Recognition of a MarR family regulator by an antibody Fv

A protein surface that mixes hydrocarbon with charge poses a double problem: a partner must cover the nonpolar side chains without leaving polar groups buried and unpaired. The target here, a DNA-binding MarR family transcriptional regulator from Pseudorhizobium flavum, offered such a surface, largely helical and bordered by loops. The structures and binding effects described are model predictions, and experiments might show otherwise.

Target sequence: MPDDVRISGPVMLVLSALGATRNGICGNEILLTTGLDSGSLDPVLTQLERDGWVESDWEDIDPSELERPKRRLYALSDLGRSKTEQLLANLFQFAG

Starting antibody Fv: VH: EVKLVESGGDLVKPGGSLKLSCAASGFEFDLSFMSWVRQTPDKRLEWVATINQSGSRTYYPDSVKGRFTISRDNAKNTLYLQIDSLKSEDTAIYFCARVLGILAFDYWGQGTSVTVSS VL: DIVMTQSPATLSVTPGDRVSLSCRASQTVSNFYHWYQQKSHESPRLLIKFDDQLDSGIPSRFSGSGSGSDFTLSINSVEPEDVGVYYCQNMYRGRFTFGGGTKLEIK

Folding the sequences together gives this model.
């Protein structure tokens, strides 16, 4: 029945962090924003990327200008943003 | 740095009206659900309104439905609460809050005080 | 509607004590519980989210646990700055409900 559906705490934290920005953010920023550890974050990002809800790519910065390694940036895909909105809308099913 | 600043609280008589404002900065305001939560003099917390990102959907508990109207102006990064037909039980500090995944409130303003007294 | 009952109403402790604050819902719910701390003259602050996840910047002495209708906030070694009121919160069918709060004070 519908009341058995649970949003995993880690999944919801990651979706919330990514949904709050239009720009990609790196894994360390996700950890700081969500309070998750890397052991909890990595499986969530892997599954969300596999399901097409999250996209990732390397920073688009000239390597000669970097003083550090390029970082992997994560963002909600169009599908991920739409699915997140559907999840949130379902939690607000109210008689007026 | 996320910052929420409420204003517009006042002393009003029963049956009166008031409009509260909340100025937001430090985050993508138009990507966040926003809420108003009040704290009554006995220190209890009570949710009173939530609005989605665009303002197209609003949500209220039965205790205030029909009297309270939440709205937002995303161009001005401002959240509003129109409070009509005020009752003595509406006396409270009203907080503006950002909604984390529409389940919790991760940032709160300092609050603005509303007193309803004859 | 869900009624959230917190106990005890007031808890007087000595620094270094391990304490537990209880939150009970009037029925079992499938949604998460969250905890807030409010110090004197301050706004509430998110402390624990989604049952057991510490919010950013919250000290590791705080923890959350529980399931079904019974949830607990624990502080494994109370410090003087922990004085304040603690609220639990749940969202069920789009209604946000807070418990009545537990006041933590130092003897």
């Amino acid at each position: 029945m519908p009341d058995d559906v649970r949003i995993s705490g880690p999944v919801m934290l990651v979706l919330s962090a990514l949904g709050a920005t239009r720009n990609g953010i790196c894994g360390n920023e996700i950890l700081l924003t969500t309070g998750l550890d890397s052991g909890s974050l990595d499986p969530v990002l892997t599954q969300l990327e596999r399901d097409g809800w999250v996209e990732s790519d390397w920073e688009d910065i000239d390597p000669s200008e970097l003083e550090r390694p390029k970082r992997r940036l994560y963002a909600l895909s169009d599908l991920g943003r739409s699915k997140t909105e559907q999840l949130l809308a379902n939690l607000f099913q109210f008689a007026g | 740095e996320v910052k929420l600043v409420e204003s517009g609280g006042d002393l009003v008589k029963p049956g009166g009206s008031l409009k509260l404002s909340c100025a937001a900065s430090g985050f993508e305001f138009d990507l966040s659900f926003m809420s108003w939560v009040r704290q009554t003099p006995d220190k209890r917390l009570e949710w009173v309104a939530t609005i989605n990102q665009s303002g197209s959907r609003t949500y209220y508990p039965d205790s205030v439905k029909g009297r309270f109207t939440i709205s937002r102006d995303n161009a001005k990064n401002t959240l509003y609460l129109q409070i009509d037909s005020l009752k003595s039980e509406d006396t409270a500090i009203y907080f503006c809050a950002r909604v984390l995944g529409i389940l919790a409130f991760d940032y709160w303003g300092q609050g603005t005080s509303v007193t309803v007294s004859s | 509607d869900i009624v959230m009952t917190q106990s005890p109403a007031t808890l007087s402790v000595t620094p270094g004590d391990r304490v537990s604050l209880s939150c009970r819902a009037s029925q079992t719910v499938s949604n998460f519980y969250h905890w807030y701390q409010q110090k004197s003259h301050e706004s509430p602050r998110l402390l624990i989210k989604f049952d057991d996840q510490l919010d950013s910047g919250i000290p590791s002495r705080f923890s959350g646990s529980g399931s079904g209708s019974d949830f607990t906030l624990s502080i494994n070694s109370v410090e003087p700055e922990d004085v304040g009121v603690y609220y639990c919160q749940n969202m069920y069918r789009g209604r946000f409900t807070f418990g009545g709060g537990t006041k933590l004070e130092i003897k």

Residues are numbered sequentially along each chain, not by an antibody convention. Each step was made on the best design so far, called the reference, and compared with it. The starting Fv had no reliably modelled position on the target.

With light-chain Gly94→Ala in CDR-L3, the complex was predicted to be less stable. Neither version could be placed with confidence, so no contact explained the difference. The starting design remained the reference.

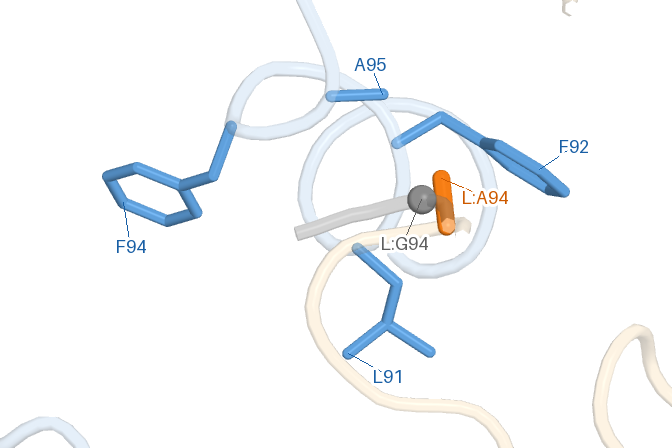
Light-chain Gly94→Ala is shown with the old residue in gray, the new in orange and the target's Leu91, Phe92, Phe94 and Ala95 in blue. Dashes in these pictures mark polar contacts in a single prediction; the text counts only contacts that most of the models share.

Heavy-chain Phe33→Trp in CDR-H1 gave stronger predicted binding than the reference. A defined complex emerged, in which the tryptophan hydrogen-bonded to the target's Glu85 and lay against Leu88 and Phe92. Indole offers a broad nonpolar face together with an NH donor that phenylalanine lacks, a combination that probably suited a helix carrying a carboxylate beside hydrophobic residues. The mutation was kept.

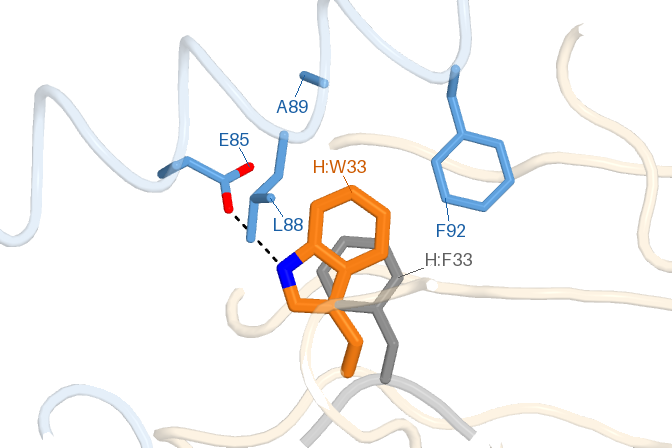
Heavy-chain Phe33→Trp is shown with the target's Glu85, Leu88, Ala89 and Phe92.

When heavy-chain Gln53→Lys was made in CDR-H2, computed binding improved. The glutamine had only grazed the target's Glu85, whereas the lysine packed against it, though without a salt bridge and close to the like charge of Arg81. Heavy-chain Leu31 meanwhile traded contact with the target's Arg81 for Ala20. The closer packing may have outweighed any repulsion, and the lysine was carried forward.

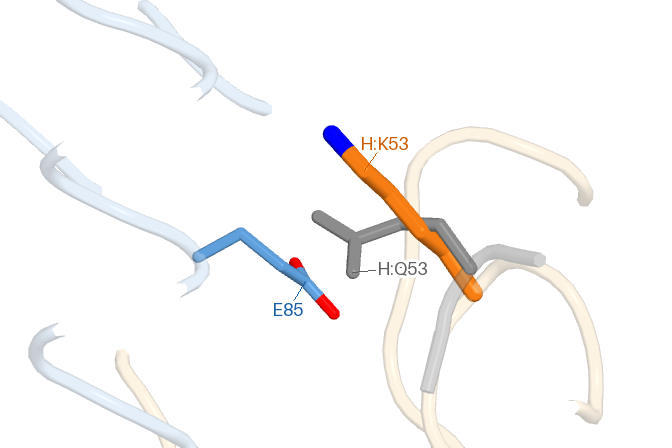
Heavy-chain Gln53→Lys is shown with the target's Glu85.

The heavy-chain Leu31→Arg variant, altered in CDR-H1, was predicted to bind far more weakly than the reference. Leucine had rested on the target's Ala20, Thr21 and Arg22; with arginine, no dependable binding geometry remained. A long cation was plausibly unwelcome near the target's Arg22 and Arg81.

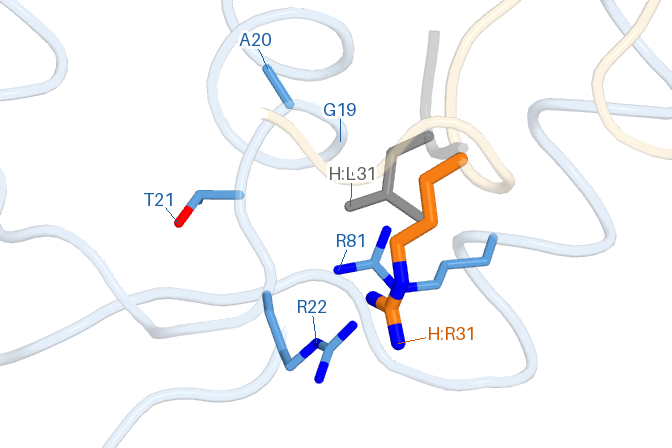
Heavy-chain Leu31→Arg is shown with the target's Gly19 to Arg22 and Arg81.

With light-chain Ser30→Thr in CDR-L1, the binder roughly matched the reference in the predictions. Neither residue made lasting contact with the target, so the added methyl group had little to act on. A backbone hydrogen bond between light-chain Gly94 and the target's Leu91 disappeared, and the serine was retained.

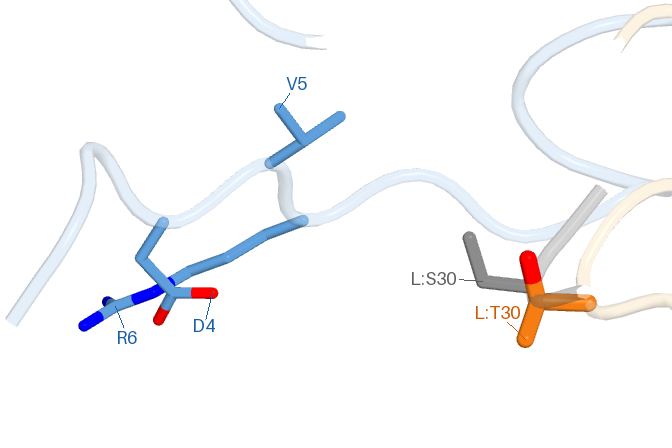
Light-chain Ser30→Thr is shown with the target's Asp4, Val5 and Arg6.

Heavy-chain Leu31→Ser severely impaired predicted binding. The leucine's packing on the target's Ala20 to Arg22 again gave way to an uncertain complex. Charge could not account for this loss; serine was probably too small to cover the loop. Leucine stayed.

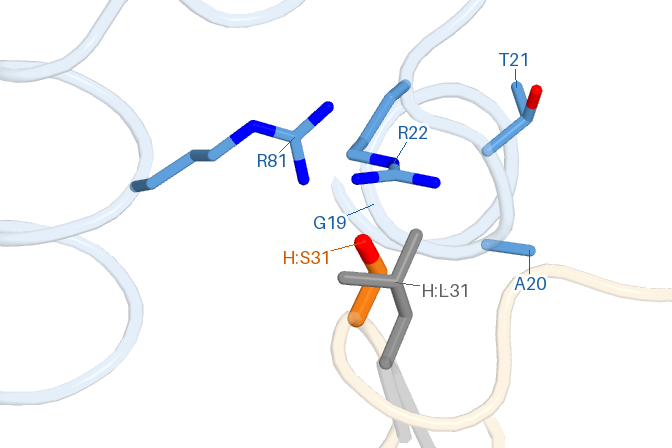
Heavy-chain Leu31→Ser is shown with the target's Gly19 to Arg22 and Arg81.

Given light-chain Lys49→Leu, a framework mutation, the modelled complex was about as stable as before. Lysine had packed on the target's Leu13 and hydrogen-bonded to the backbone of Thr33, while leucine merely brushed Leu13. Other contacts shifted, with heavy-chain Ile102 moving from the target's Phe92 to Met12. The lysine's interactions thus seemed dispensable, but the reference was unchanged.

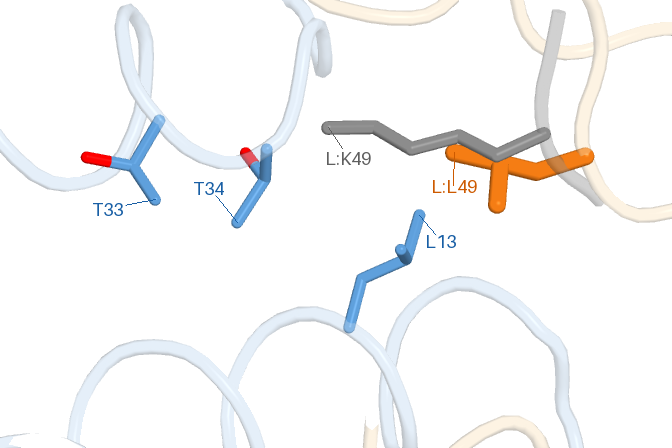
Light-chain Lys49→Leu is shown with the target's Leu13, Thr33 and Thr34.

Heavy-chain Leu100→Phe in CDR-H3 was computed to bind more strongly than the reference. Leucine had scarcely reached the target's Ser16, whereas the ring packed on Leu13, Ser16 and Thr33. It apparently filled space that leucine had left open, which more than offset a lost contact between light-chain Arg93 and the target's Phe94. This design became the reference.

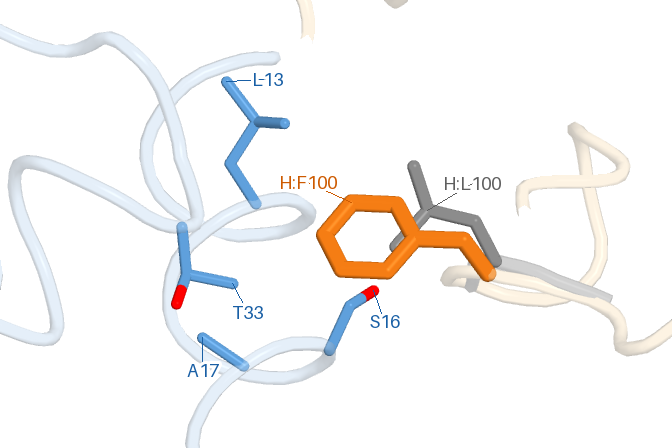
Heavy-chain Leu100→Phe is shown with the target's Leu13, Ser16, Ala17 and Thr33.

Introducing heavy-chain Leu31→Gln left predicted binding essentially untouched. Glutamine preserved the packing on the target's Ala20 to Arg22 and added a hydrogen bond to Arg81. Heavy-chain Glu28 gained hydrogen bonds to the same loop, but heavy-chain Asn52 lost one to the target's Glu85, and heavy-chain Ile102 lost packing. Taken with arginine and serine, this suggested that the position needed a medium-sized, uncharged side chain, not necessarily a hydrophobic one. Leucine was retained.

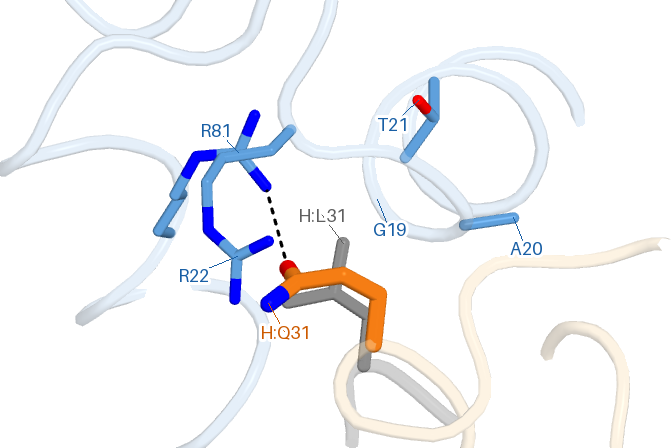
Heavy-chain Leu31→Gln is shown with the target's Gly19 to Arg22 and Arg81.

For the heavy-chain Asp30→Met variant in CDR-H1, modelled binding was weaker than that of the reference. Aspartate had formed a salt bridge with the target's Arg22, which neutral methionine hardly touched. Losing this ion pair was the likely cost, even though heavy-chain Lys53 gained one with the target's Glu85. The mutation was dropped.

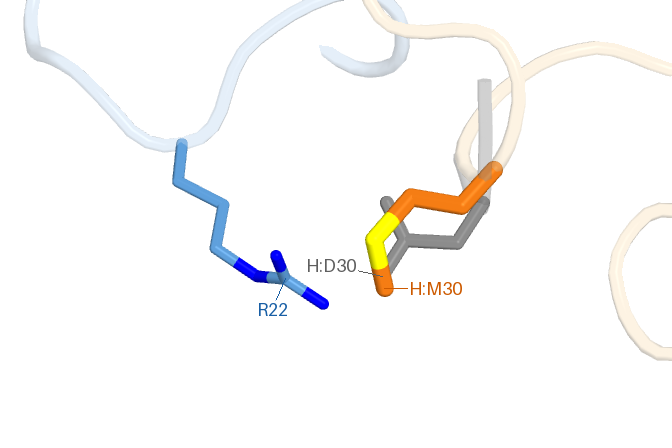
Heavy-chain Asp30→Met is shown with the target's Arg22.

With heavy-chain Lys53→His and heavy-chain Phe100→Tyr together, the binder fell far short of the reference in the predictions. Histidine kept the packing on the target's Glu85 and added a hydrogen bond. Tyrosine still lay on the target's Leu13 and Ser16, but exchanged packing on Thr33 for a hydrogen bond to its backbone. These contacts did not explain so large a decline, and neither mutation could be singled out. Both were discarded.

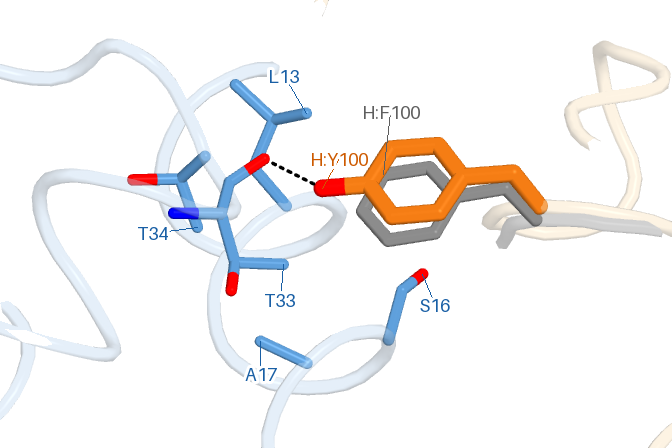
Heavy-chain Phe100→Tyr is shown with the target's Leu13, Ser16, Ala17, Thr33 and Thr34.

Light-chain Gly94→Val greatly weakened computed binding. Glycine had sat in light contact with the target's Leu91 and Phe92, and with valine the Fv could no longer be positioned reliably. Since alanine had also been unfavorable, the loop probably needed glycine's close approach or its backbone freedom. Glycine remained.

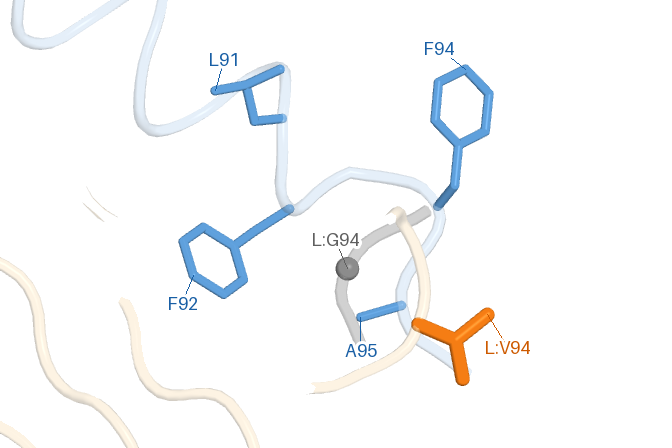
Light-chain Gly94→Val is shown with the target's Leu91, Phe92, Phe94 and Ala95.

When the binder acquired light-chain Phe32→Gly in CDR-L1 and light-chain Phe96→Trp in CDR-L3, the predicted complex became much less stable. The phenylalanines had packed on the target's Gly9 and Phe92, respectively, and the variant had no well-defined placement. Removing one ring may have left a gap, or enlarging the other may have caused crowding; the step could not separate these effects. Neither mutation was kept.

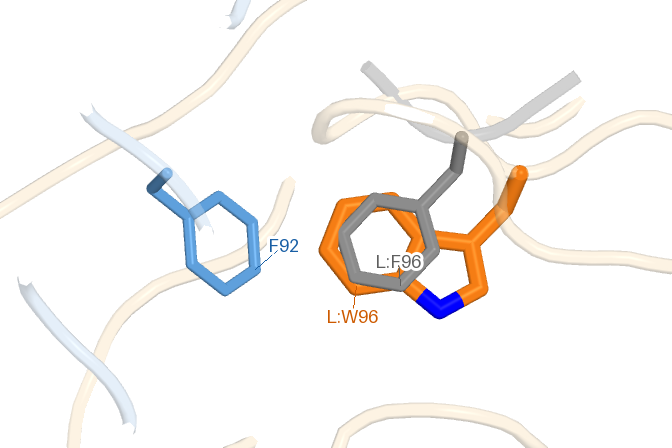
Light-chain Phe96→Trp is shown with the target's Phe92.

Light-chain Asp52→Asn in CDR-L2 gave stronger modelled binding than the reference. Neither residue touched the target consistently, so any effect of removing the charge was presumably indirect. Heavy-chain Leu103 gained packing on the target's Leu91 and Phe92, heavy-chain Ile102 shifted from Leu88 and Phe92 to Met12, and light-chain Phe32 left the target's Gly9. The asparagine was carried forward.

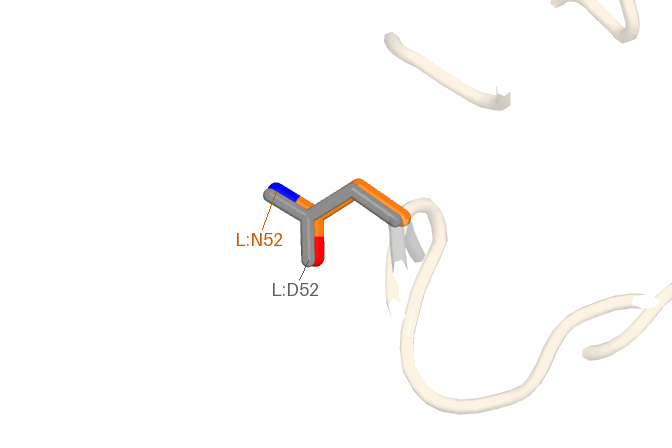
Light-chain Asp52→Asn is shown with no target residue near enough to be drawn.

When heavy-chain Ile102→Gly in CDR-H3 was combined with light-chain Asn31→Asp in CDR-L1, predicted binding improved. Isoleucine had packed on the target's Met12, while glycine only skimmed Leu88, Leu91 and Phe92. The light-chain position made no persistent contact in either form. Heavy-chain Glu28 gained hydrogen bonds to the target's Thr21 and the backbone of Arg22, and light-chain Phe32 returned to Gly9, although some other packing was lost. The Fv may have settled differently, but the gain could not be assigned to either mutation. Both were kept.

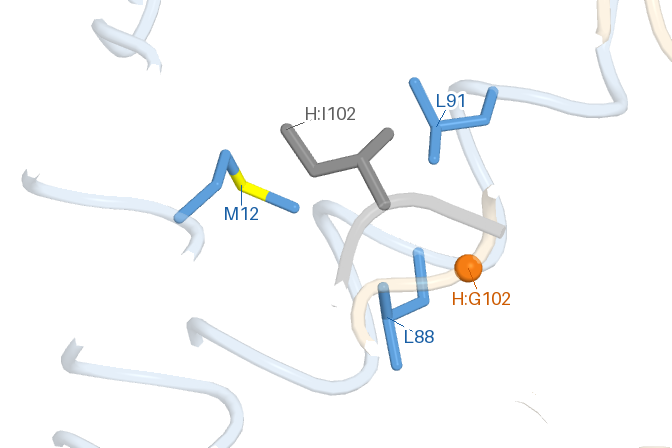
Heavy-chain Ile102→Gly is shown with the target's Met12, Leu88 and Leu91.

This design was the best overall, with a confidently modelled interface and far better predicted binding than the start. It carried heavy-chain Phe33→Trp, Gln53→Lys, Leu100→Phe and Ile102→Gly, and light-chain Asn31→Asp and Asp52→Asn.

Final antibody Fv: VH: EVKLVESGGDLVKPGGSLKLSCAASGFEFDLSWMSWVRQTPDKRLEWVATINKSGSRTYYPDSVKGRFTISRDNAKNTLYLQIDSLKSEDTAIYFCARVFGGLAFDYWGQGTSVTVSS VL: DIVMTQSPATLSVTPGDRVSLSCRASQTVSDFYHWYQQKSHESPRLLIKFDNQLDSGIPSRFSGSGSGSDFTLSINSVEPEDVGVYYCQNMYRGRFTFGGGTKLEIK

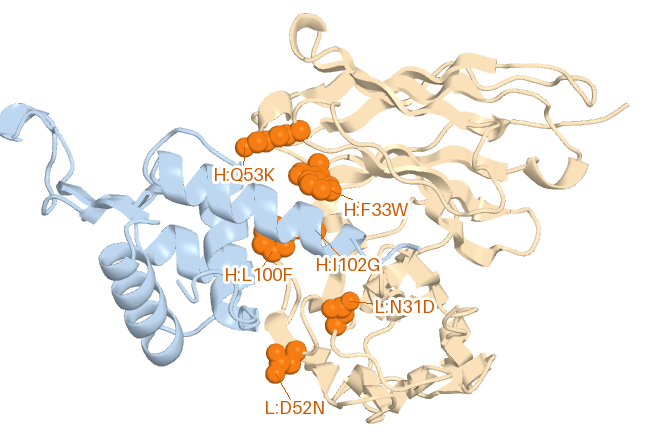
The whole final complex is shown with the target in pale blue, the binder in pale orange and the side chains that differ from the start as orange spheres.

The predictions favored aromatic cover on two helical patches, supported by polar pairing. On the target's stretch from Glu85 to Phe92, heavy-chain Trp33 supplied both a ring and a donor, heavy-chain Lys53 packed on Glu85, and light-chain Met91 and Phe96 helped cover Phe92. Around the target's Leu13, Ser16 and Thr33, heavy-chain Phe100 was preferred to leucine, with light-chain Phe50 covering the target's Met12 and Leu13. The target's loop at Arg22 was best served by an acid at heavy-chain position 30, joined by heavy-chain Glu28, and by a medium-sized neutral residue at heavy-chain position 31. Light-chain Gly94 allowed a backbone hydrogen bond to the target's Leu91.

The predictions disfavored arginine or serine at heavy-chain position 31, replacing the heavy-chain Asp30 carboxylate with a nonpolar group, and adding a side chain at light-chain position 94. They also disfavored two paired changes, heavy-chain His53 with Tyr100 and light-chain Gly32 with Trp96, and the first of these indicated that extra hydrogen bonds alone did not make a better predicted fit.